Designing a nanobody against a bacterial DUF4160 domain-containing protein

The target, a DUF4160 domain-containing protein: MPTIARFQGIIIYINYNDHQPPYFHARYQDQEVLVELDSGLVQGKMNKQALRMVLEWADQHDAELRENWQRARDRKPLLFIES

The starting nanobody (VHH): QVQLVESGGGLVQPGGSLRLSCAASGFSLGSVYFFGYGWFRQAPGQGLEAVAAISSRDGTTYYADSVKGRFTISRDNSKNTLYLQMNSLRAEDTAVYYCAADYGFQEPLSTDFDYWGQGTLVTVSS

A model of the two together, with the target as the first chain:
């Protein structure tokens, strides 16, 4: 599992085999969402407080998320993002 | 941290116009792809009512039926400010007006927003 961040019980990861458009996965307990980087579209269901933390974090780390997306396309090791 | 501060409230006669401003800090309106923004109001003795909302993602606007055609929500990203232009004001528009921001923005006219301002009073009276 190519985890790129972990905070507050949330796991963020990007898969190597994903297709356009760019997105990342966020998992909280038994809940999971996909978040598109360009549109901000959220697919799946997550507790509203957890989702707020995911989206707030993503907004602060947009450049690093996009770098990791490109690294996954290039089959390079992903970079862990500190909070 | 997200902060929202309303201004521009005051006393206005029926039929008049007023523009409310909501200054945002702790984030940029232009660079926050995951927010929606809204204006809400609470009249004396009444519950909170959604007035207008705008998606940061695609700019789609939403209005309560009671204000449609009279009020316009907008934003100016260079000033990091949300606006509510209120035209053809009526006595029933008297309320404290709040701006708010919501990550995810799943229900544009719901009252379940993440961040709220302190409010600005609008009084419509002769």

The target site combines a helical surface with neighbouring strands and loops. The helical part offers positive Lys48 and Arg52, nonpolar Leu51, Leu55 and Ala58, and acidic Glu56, Asp59 and Asp62, while the adjoining stretch runs from Val35 to Gly44. Numbering is sequential along each chain, with no antibody scheme.

Initially, binder Phe34 in CDR1 lies across both parts of the site, while CDR3 meets target Lys48, Arg52, Leu55 and Glu56. Each variant is built on and compared with the best design so far, called the reference. All structures, gains, losses and ties here are computed estimates, not measurements.

Q: Would the Ser31Trp, Val32Ser, Ser110Thr variant outcompete the reference for the target?

A: No, it is predicted to lose. In CDR1, Ser31 and Val32 only graze target Asp59, and Ser110 in CDR3 has no lasting contact. The variant cannot be placed reliably, and such light contacts leave the loss unexplained.

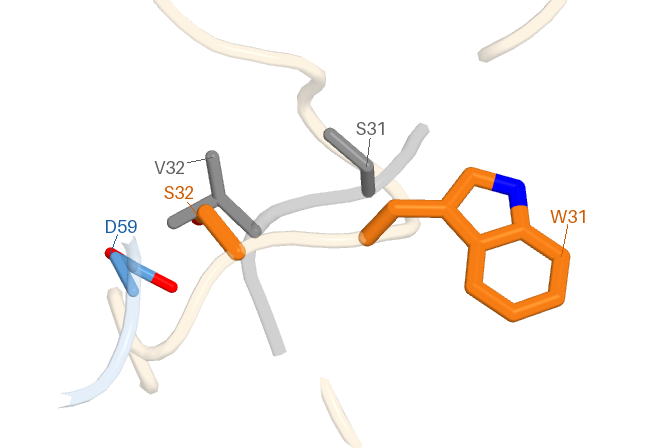
Ser31Trp and Val32Ser near target Asp59, with old side chains gray, new ones orange and target residues blue. Here and below, any dashes link polar atoms that lie close in one sampled model; the description keeps to bonds found in a majority of the models.

Q: Is the Phe34Val, Gly104Met, Tyr115Asp variant a stronger binder?

A: No, it is predicted to bind about as well. Phe34 covers target Val35, Gly40, Leu55, Ala58 and Asp59, whereas valine just reaches Asp59. Tyr115's hydrogen bond to target Glu56 disappears, as do the contacts of Asp102 and Asp112 with target Lys48. Met104 in CDR3 may compensate by settling against target Leu51 and Arg52. A tie leaves the reference unchanged.

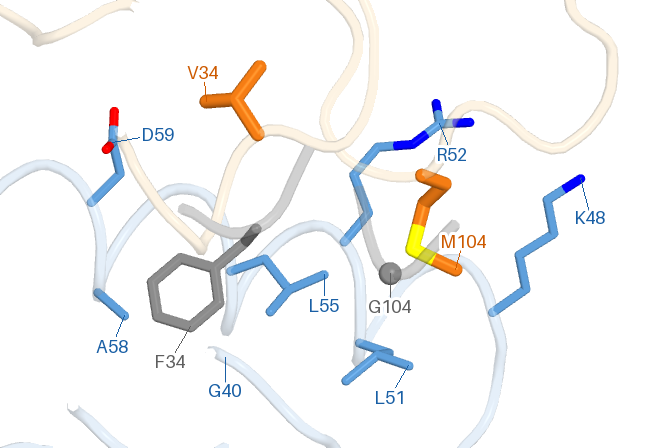
Phe34Val and Gly104Met, with target residues including Leu51, Arg52, Leu55 and Asp59.

Q: How do Leu29Ile, Tyr103Arg and Glu107Asp affect affinity?

A: They have no discernible predicted effect. In CDR3, Arg103 keeps tyrosine's packing against target Leu55 and Glu56, but trades contact with target Arg52 for a salt bridge to Asp59. Binder positions 29 and 107 have no steady partner before or after.

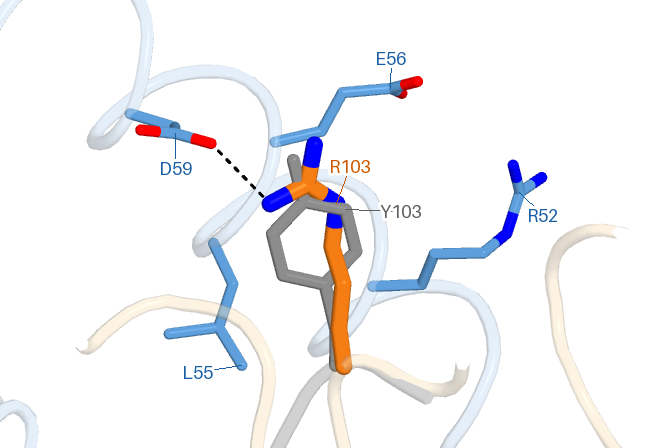
Tyr103Arg beside target Arg52, Leu55, Glu56 and Asp59.

Q: Could you tell me whether the Arg57Leu, Tyr115Phe variant loses or gains affinity?

A: It loses a great deal of predicted affinity. Phenylalanine lacks the hydroxyl that lets Tyr115 bond to target Glu56, and leucine removes a CDR2 charge beside target Ser39, Gly40 and Leu41. Either could matter, but no dependable complex emerges to show which.

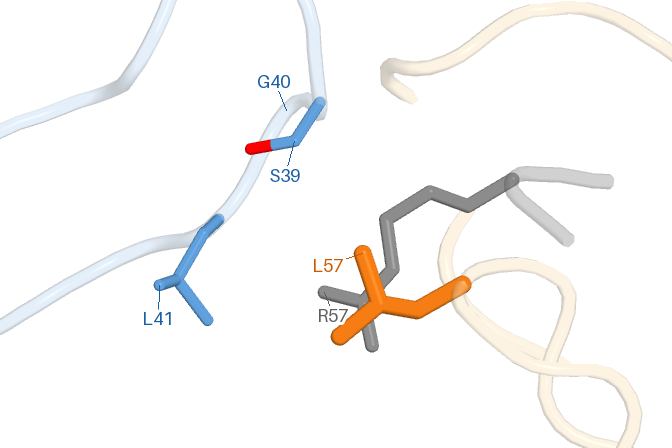
Arg57Leu beside target Ser39, Gly40 and Leu41.

Q: Would the Ser31Gly, Gly104Asp variant outcompete the reference?

A: No, it is expected to lose by a wide margin, and its placement is uncertain. Gly104 sits just within reach of target Leu55, so aspartate may bring a charge against nonpolar surface. Glycine at 31 may also loosen CDR1.

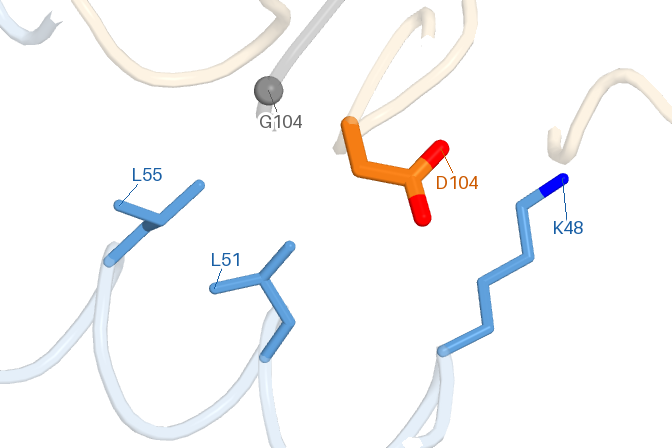
Gly104Asp near target Lys48, Leu51 and Leu55.

Q: Is the Tyr33Glu, Phe34Ile, Asp114Tyr variant a stronger binder?

A: No, it is modelled as far weaker, with no clear binding arrangement. It gives up Asp114's salt bridge to target Arg52 and Phe34's broadly packed ring, and adds an acid near target Asp59. Any of these could contribute.

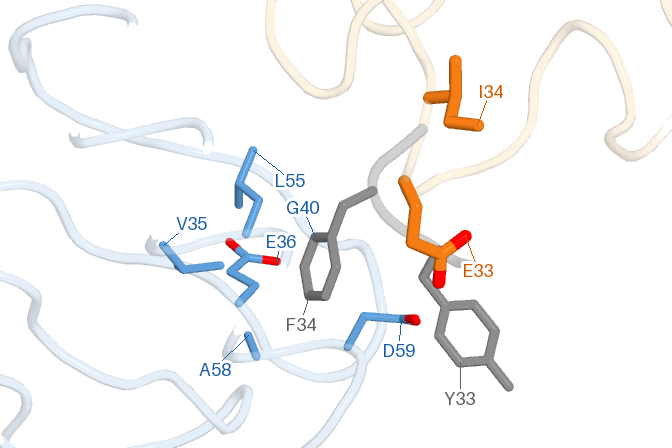
Tyr33Glu and Phe34Ile, with target residues including Val35, Leu55, Ala58 and Asp59.

Q: What do Phe34Trp and Gly104Phe do to affinity?

A: Predicted affinity decreases. Both original residues border target Leu55, so enlarging them together may crowd that surface, although the new contacts cannot be established.

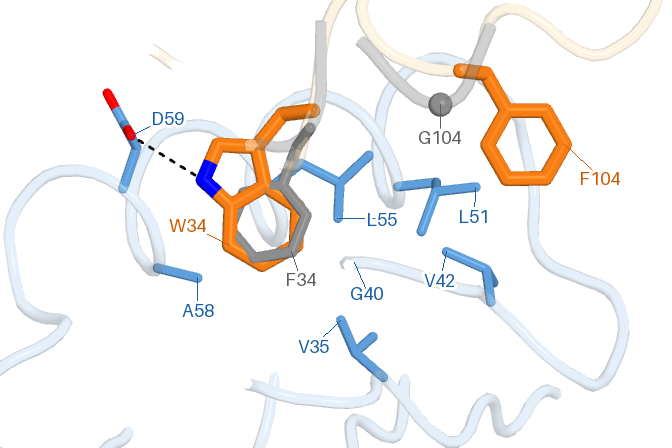
Phe34Trp and Gly104Phe, with target residues including Val35, Val42, Leu51 and Leu55.

Q: Does the Val32Asn, Tyr33Ser, Arg57Ser variant lose or gain affinity?

A: Neither gain nor loss is predicted. Binder positions 32 and 33 shift their faint contacts from target Asp59 to Asp38 and Ser39, while Ser57 skims the same stretch as arginine. Binder Gln106 gains a hydrogen bond to the target's Gly44 backbone and packing against Leu51. The replaced side chains seem dispensable in this reference, unless those gains mask a cost.

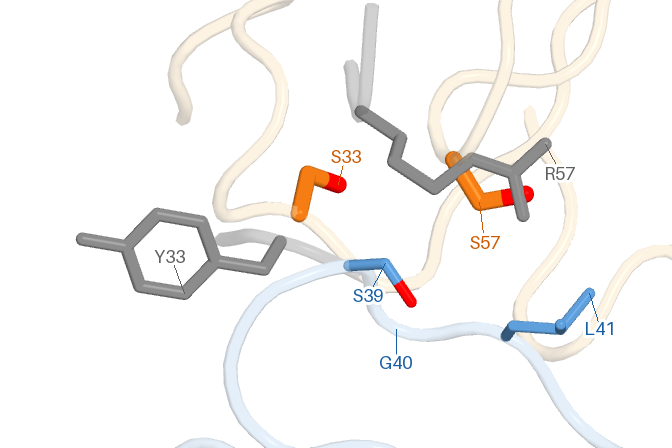
Arg57Ser and Tyr33Ser beside target Ser39, Gly40 and Leu41.

Q: Would the Val32Tyr, Arg57His, Tyr115Asp variant outcompete the reference?

A: No, it is predicted to lose, and no trustworthy pose results. Val32 and Arg57 make only glancing contacts. Replacing Tyr115 could put an acid near its partner, target Glu56, but Tyr115Asp also appears in an earlier tie, so the cause is unclear.

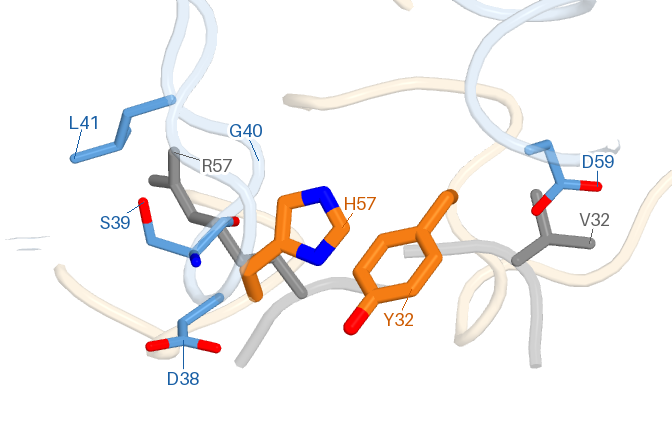
Arg57His and Val32Tyr near target Asp38 through Leu41 and Asp59.

Q: Is the Phe34Asp, Gly104Met variant a stronger binder?

A: No, it is predicted to be weaker, with its geometry unresolved. Since Met104 is tolerated alongside Val34 and Asp115, suspicion falls on Asp34. It puts a charge where phenylalanine meets the target's nonpolar Val35 and Leu55 and acidic Asp59.

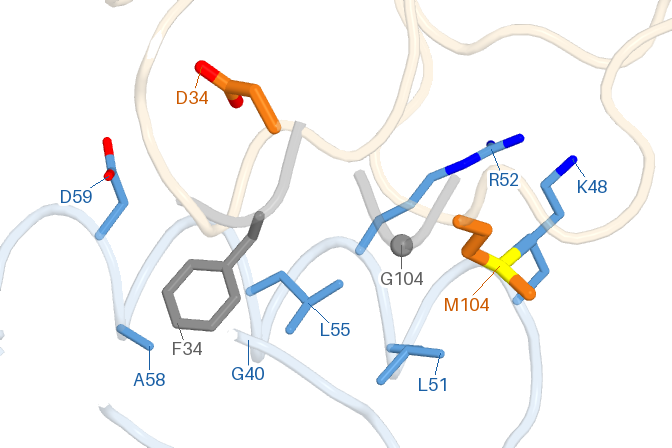
Phe34Asp and Gly104Met, with target residues including Leu51, Leu55 and Asp59.

Q: How do Arg57Gln and Gln106Met affect affinity?

A: Computed affinity decreases. Arg57 brushes target Ser39 through Leu41, and Gln106 brushes target Val42. With no reliable structure for the variant, these marginal contacts do not explain the decline.

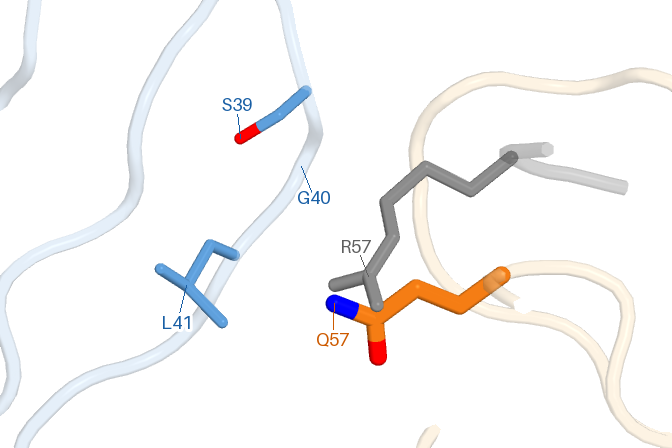
Arg57Gln beside target Ser39, Gly40 and Leu41.

Q: Could you tell me whether the Gly36Ala, Tyr103Arg variant loses or gains affinity?

A: It gains a great deal of predicted affinity and becomes the reference. Arg103 gives up tyrosine's contact with target Arg52, lies along Leu55 and Glu56, and forms a salt bridge with Asp59. Its long stem and positive tip suit that surface, yet the same contacts bring only a tie alongside Leu29Ile and Glu107Asp.

Binder position 36 has no steady target contact before or after, so alanine may help indirectly by restricting CDR1's shape. Neither substitution is tested alone. In the new reference CDR1 is more engaged: Ser31 bonds to target Asp59, Val32 rests on target Ser39 and Gly40, and Tyr33 lies against the helical surface.

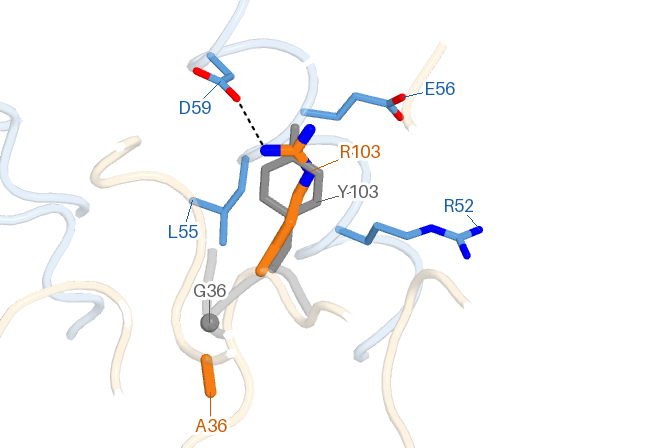
Tyr103Arg and Gly36Ala with target Arg52, Leu55, Glu56 and Asp59.

Q: Would the Asp102Trp, Asp112Gln variant outcompete this reference?

A: No, it is predicted to lose heavily. Both CDR3 aspartates hold target Lys48, Asp102 through a salt bridge and Asp112 through packing and a backbone hydrogen bond. Trp102 finds no stable partner and Gln112 hardly reaches the lysine, suggesting that this grip matters. Binder Tyr33 also leaves target Leu55, and new contacts from Val32 to target Asp38 and Tyr115 to target Glu56 do not compensate.

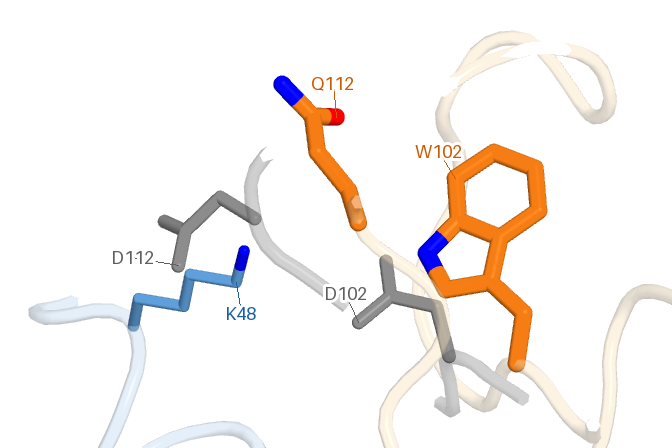
Asp112Gln and Asp102Trp around target Lys48.

Q: Is the Tyr33Gln, Asp114Gly variant a stronger binder?

A: No, it is modelled as much weaker and cannot be positioned with confidence. Tyr33 now covers target Leu55, Ala58, Asp59 and Asp62 and hydrogen-bonds to Asp62, a role glutamine probably cannot fill. Glycine also removes Asp114's salt bridge, now with target Lys48, and its side chain beside target Arg52.

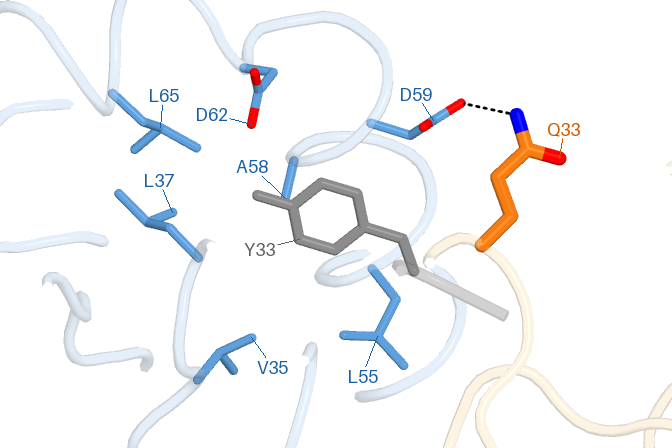
Tyr33Gln, with target residues including Leu55, Ala58, Asp59 and Asp62.

Q: What do Val32Tyr, Asp102Tyr and Tyr115Asp do to affinity?

A: Predicted affinity decreases sharply, leaving no credible pose. Tyrosine may be too bulky for Val32's place against target Ser39 and Gly40. The variant also loses Asp102's charge at target Lys48 and Tyr115's ring at target Arg52, so the blame cannot be divided.

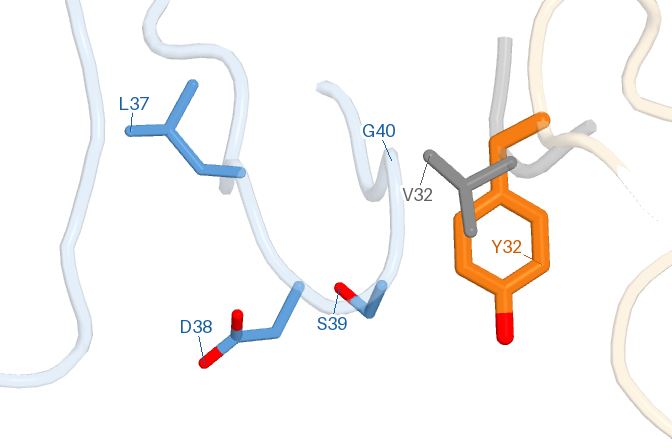
Val32Tyr laid onto the reference pose, beside target Leu37, Asp38, Ser39 and Gly40.

Q: Does the Ser31Ile, Tyr33Arg variant lose or gain affinity?

A: It is expected to lose substantially, and its contacts are uncertain. Isoleucine lacks Ser31's hydroxyl for bonding to target Asp59. Arginine might seem suited to target Asp59 and Asp62, but it may be a poor substitute for Tyr33's flat ring.

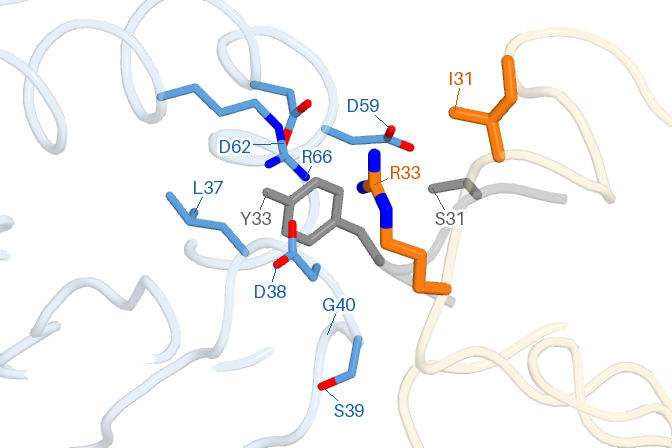
Tyr33Arg and Ser31Ile laid onto the reference pose, with target residues including Asp59, Asp62 and Arg66.

Q: Would the binder's Ser55Arg, Ser56Ala, Gln106Gly variant outcompete the reference?

A: Yes, it is predicted to, and it becomes the reference. Neither the two CDR2 positions nor position 106 contacts the target steadily, before or after. However, binder Phe105 gains packing against target Leu51, and Tyr115 regains its hydrogen bond to target Glu56. Glycine may let CDR3 settle more closely, though the CDR2 substitutions could also be responsible.

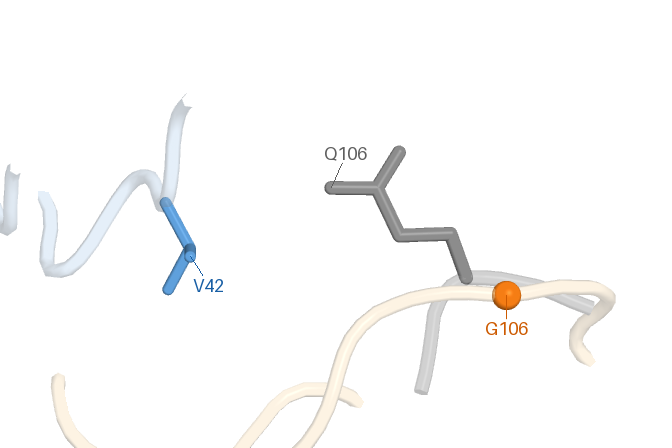
Gln106Gly near target Val42.

Q: Is the Gly104Ala, Asp114Pro variant a stronger binder?

A: No, it is predicted to bind about as well, so the reference stays. Alanine adds packing against target Lys48 and Leu51, while proline keeps contact with target Arg52 but loses the Lys48 salt bridge. Binder Asp102 gains a salt bridge to target Arg52, Asp112 moves its backbone hydrogen bond there, and Arg103 adds packing against target Asp59. Tyr115 loses its bond to target Glu56. The exchanges appear to cancel.

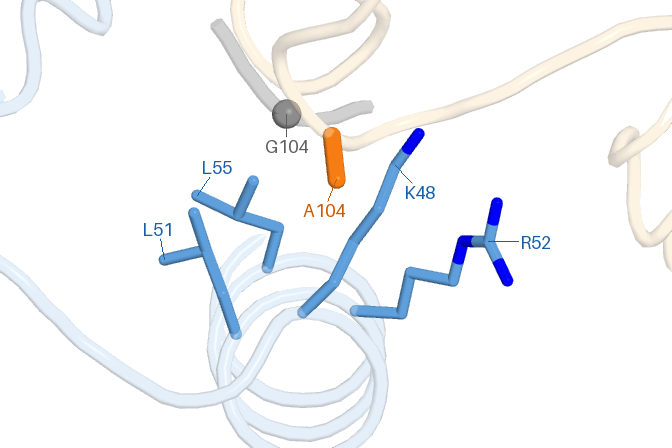
Gly104Ala among target Lys48, Leu51, Arg52 and Leu55.

Q: How do Phe27Arg and Tyr33Asn affect affinity?

A: Computed affinity decreases greatly, and no convincing complex emerges. Phe27 in CDR1 only grazes target Asp59, whereas Tyr33 spans target Val35, Leu55, Ala58, Asp59 and Asp62. Shortening that ring to asparagine is the likelier cause, though it is not isolated.

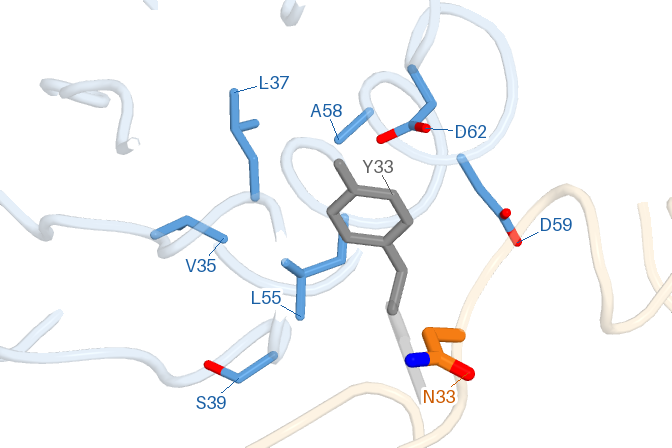
Tyr33Asn laid onto the reference pose, with target residues including Val35, Leu55, Asp59 and Asp62.

The best design overall carries Gly36Ala, Ser55Arg, Ser56Ala, Tyr103Arg and Gln106Gly. It is predicted to bind far better than the starting nanobody, with moderate confidence in the modelled interface.

Its sequence: QVQLVESGGGLVQPGGSLRLSCAASGFSLGSVYFFAYGWFRQAPGQGLEAVAAIRARDGTTYYADSVKGRFTISRDNSKNTLYLQMNSLRAEDTAVYYCAADRGFGEPLSTDFDYWGQGTLVTVSS

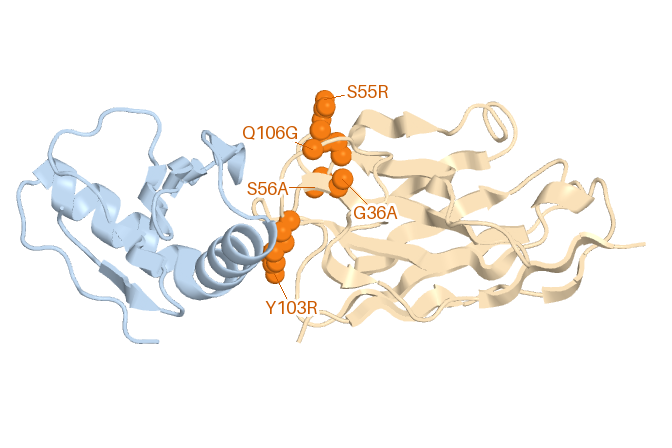
The final complex, with the target pale blue, the binder pale orange and the side chains that differ from the start as orange spheres.

For this target, the predictions favor acidic binder residues at 102, 112 and 114, around target Lys48 and Arg52, although proline at 114 is tolerated together with Ala104. They favor Arg103 reaching across target Leu55 and Glu56 to Asp59, paired with binder Ala36. Aromatic rings supply further packing: Phe105 against target Val42 and Leu51, and Tyr115 against target Arg52 and Glu56, with a hydrogen bond to the latter.

In CDR1, the favored arrangement has Ser31 bonding to target Asp59, compact Val32 against target Ser39 and Gly40, and Tyr33 covering the patch around target Leu55 and Ala58 while bonding to Asp62. Tyr33 can be replaced in one variant of the starting design, but once it occupies this patch, every variant replacing it fares far worse.

The predictions argue against removing that ring, stripping the acids around target Lys48, or introducing acids near target Leu55 and Asp59. They also favor attention to positions that may shape the loops, since both improvements include residues with no steady target contact. Because every variant combines substitutions, these preferences for individual positions remain inferences.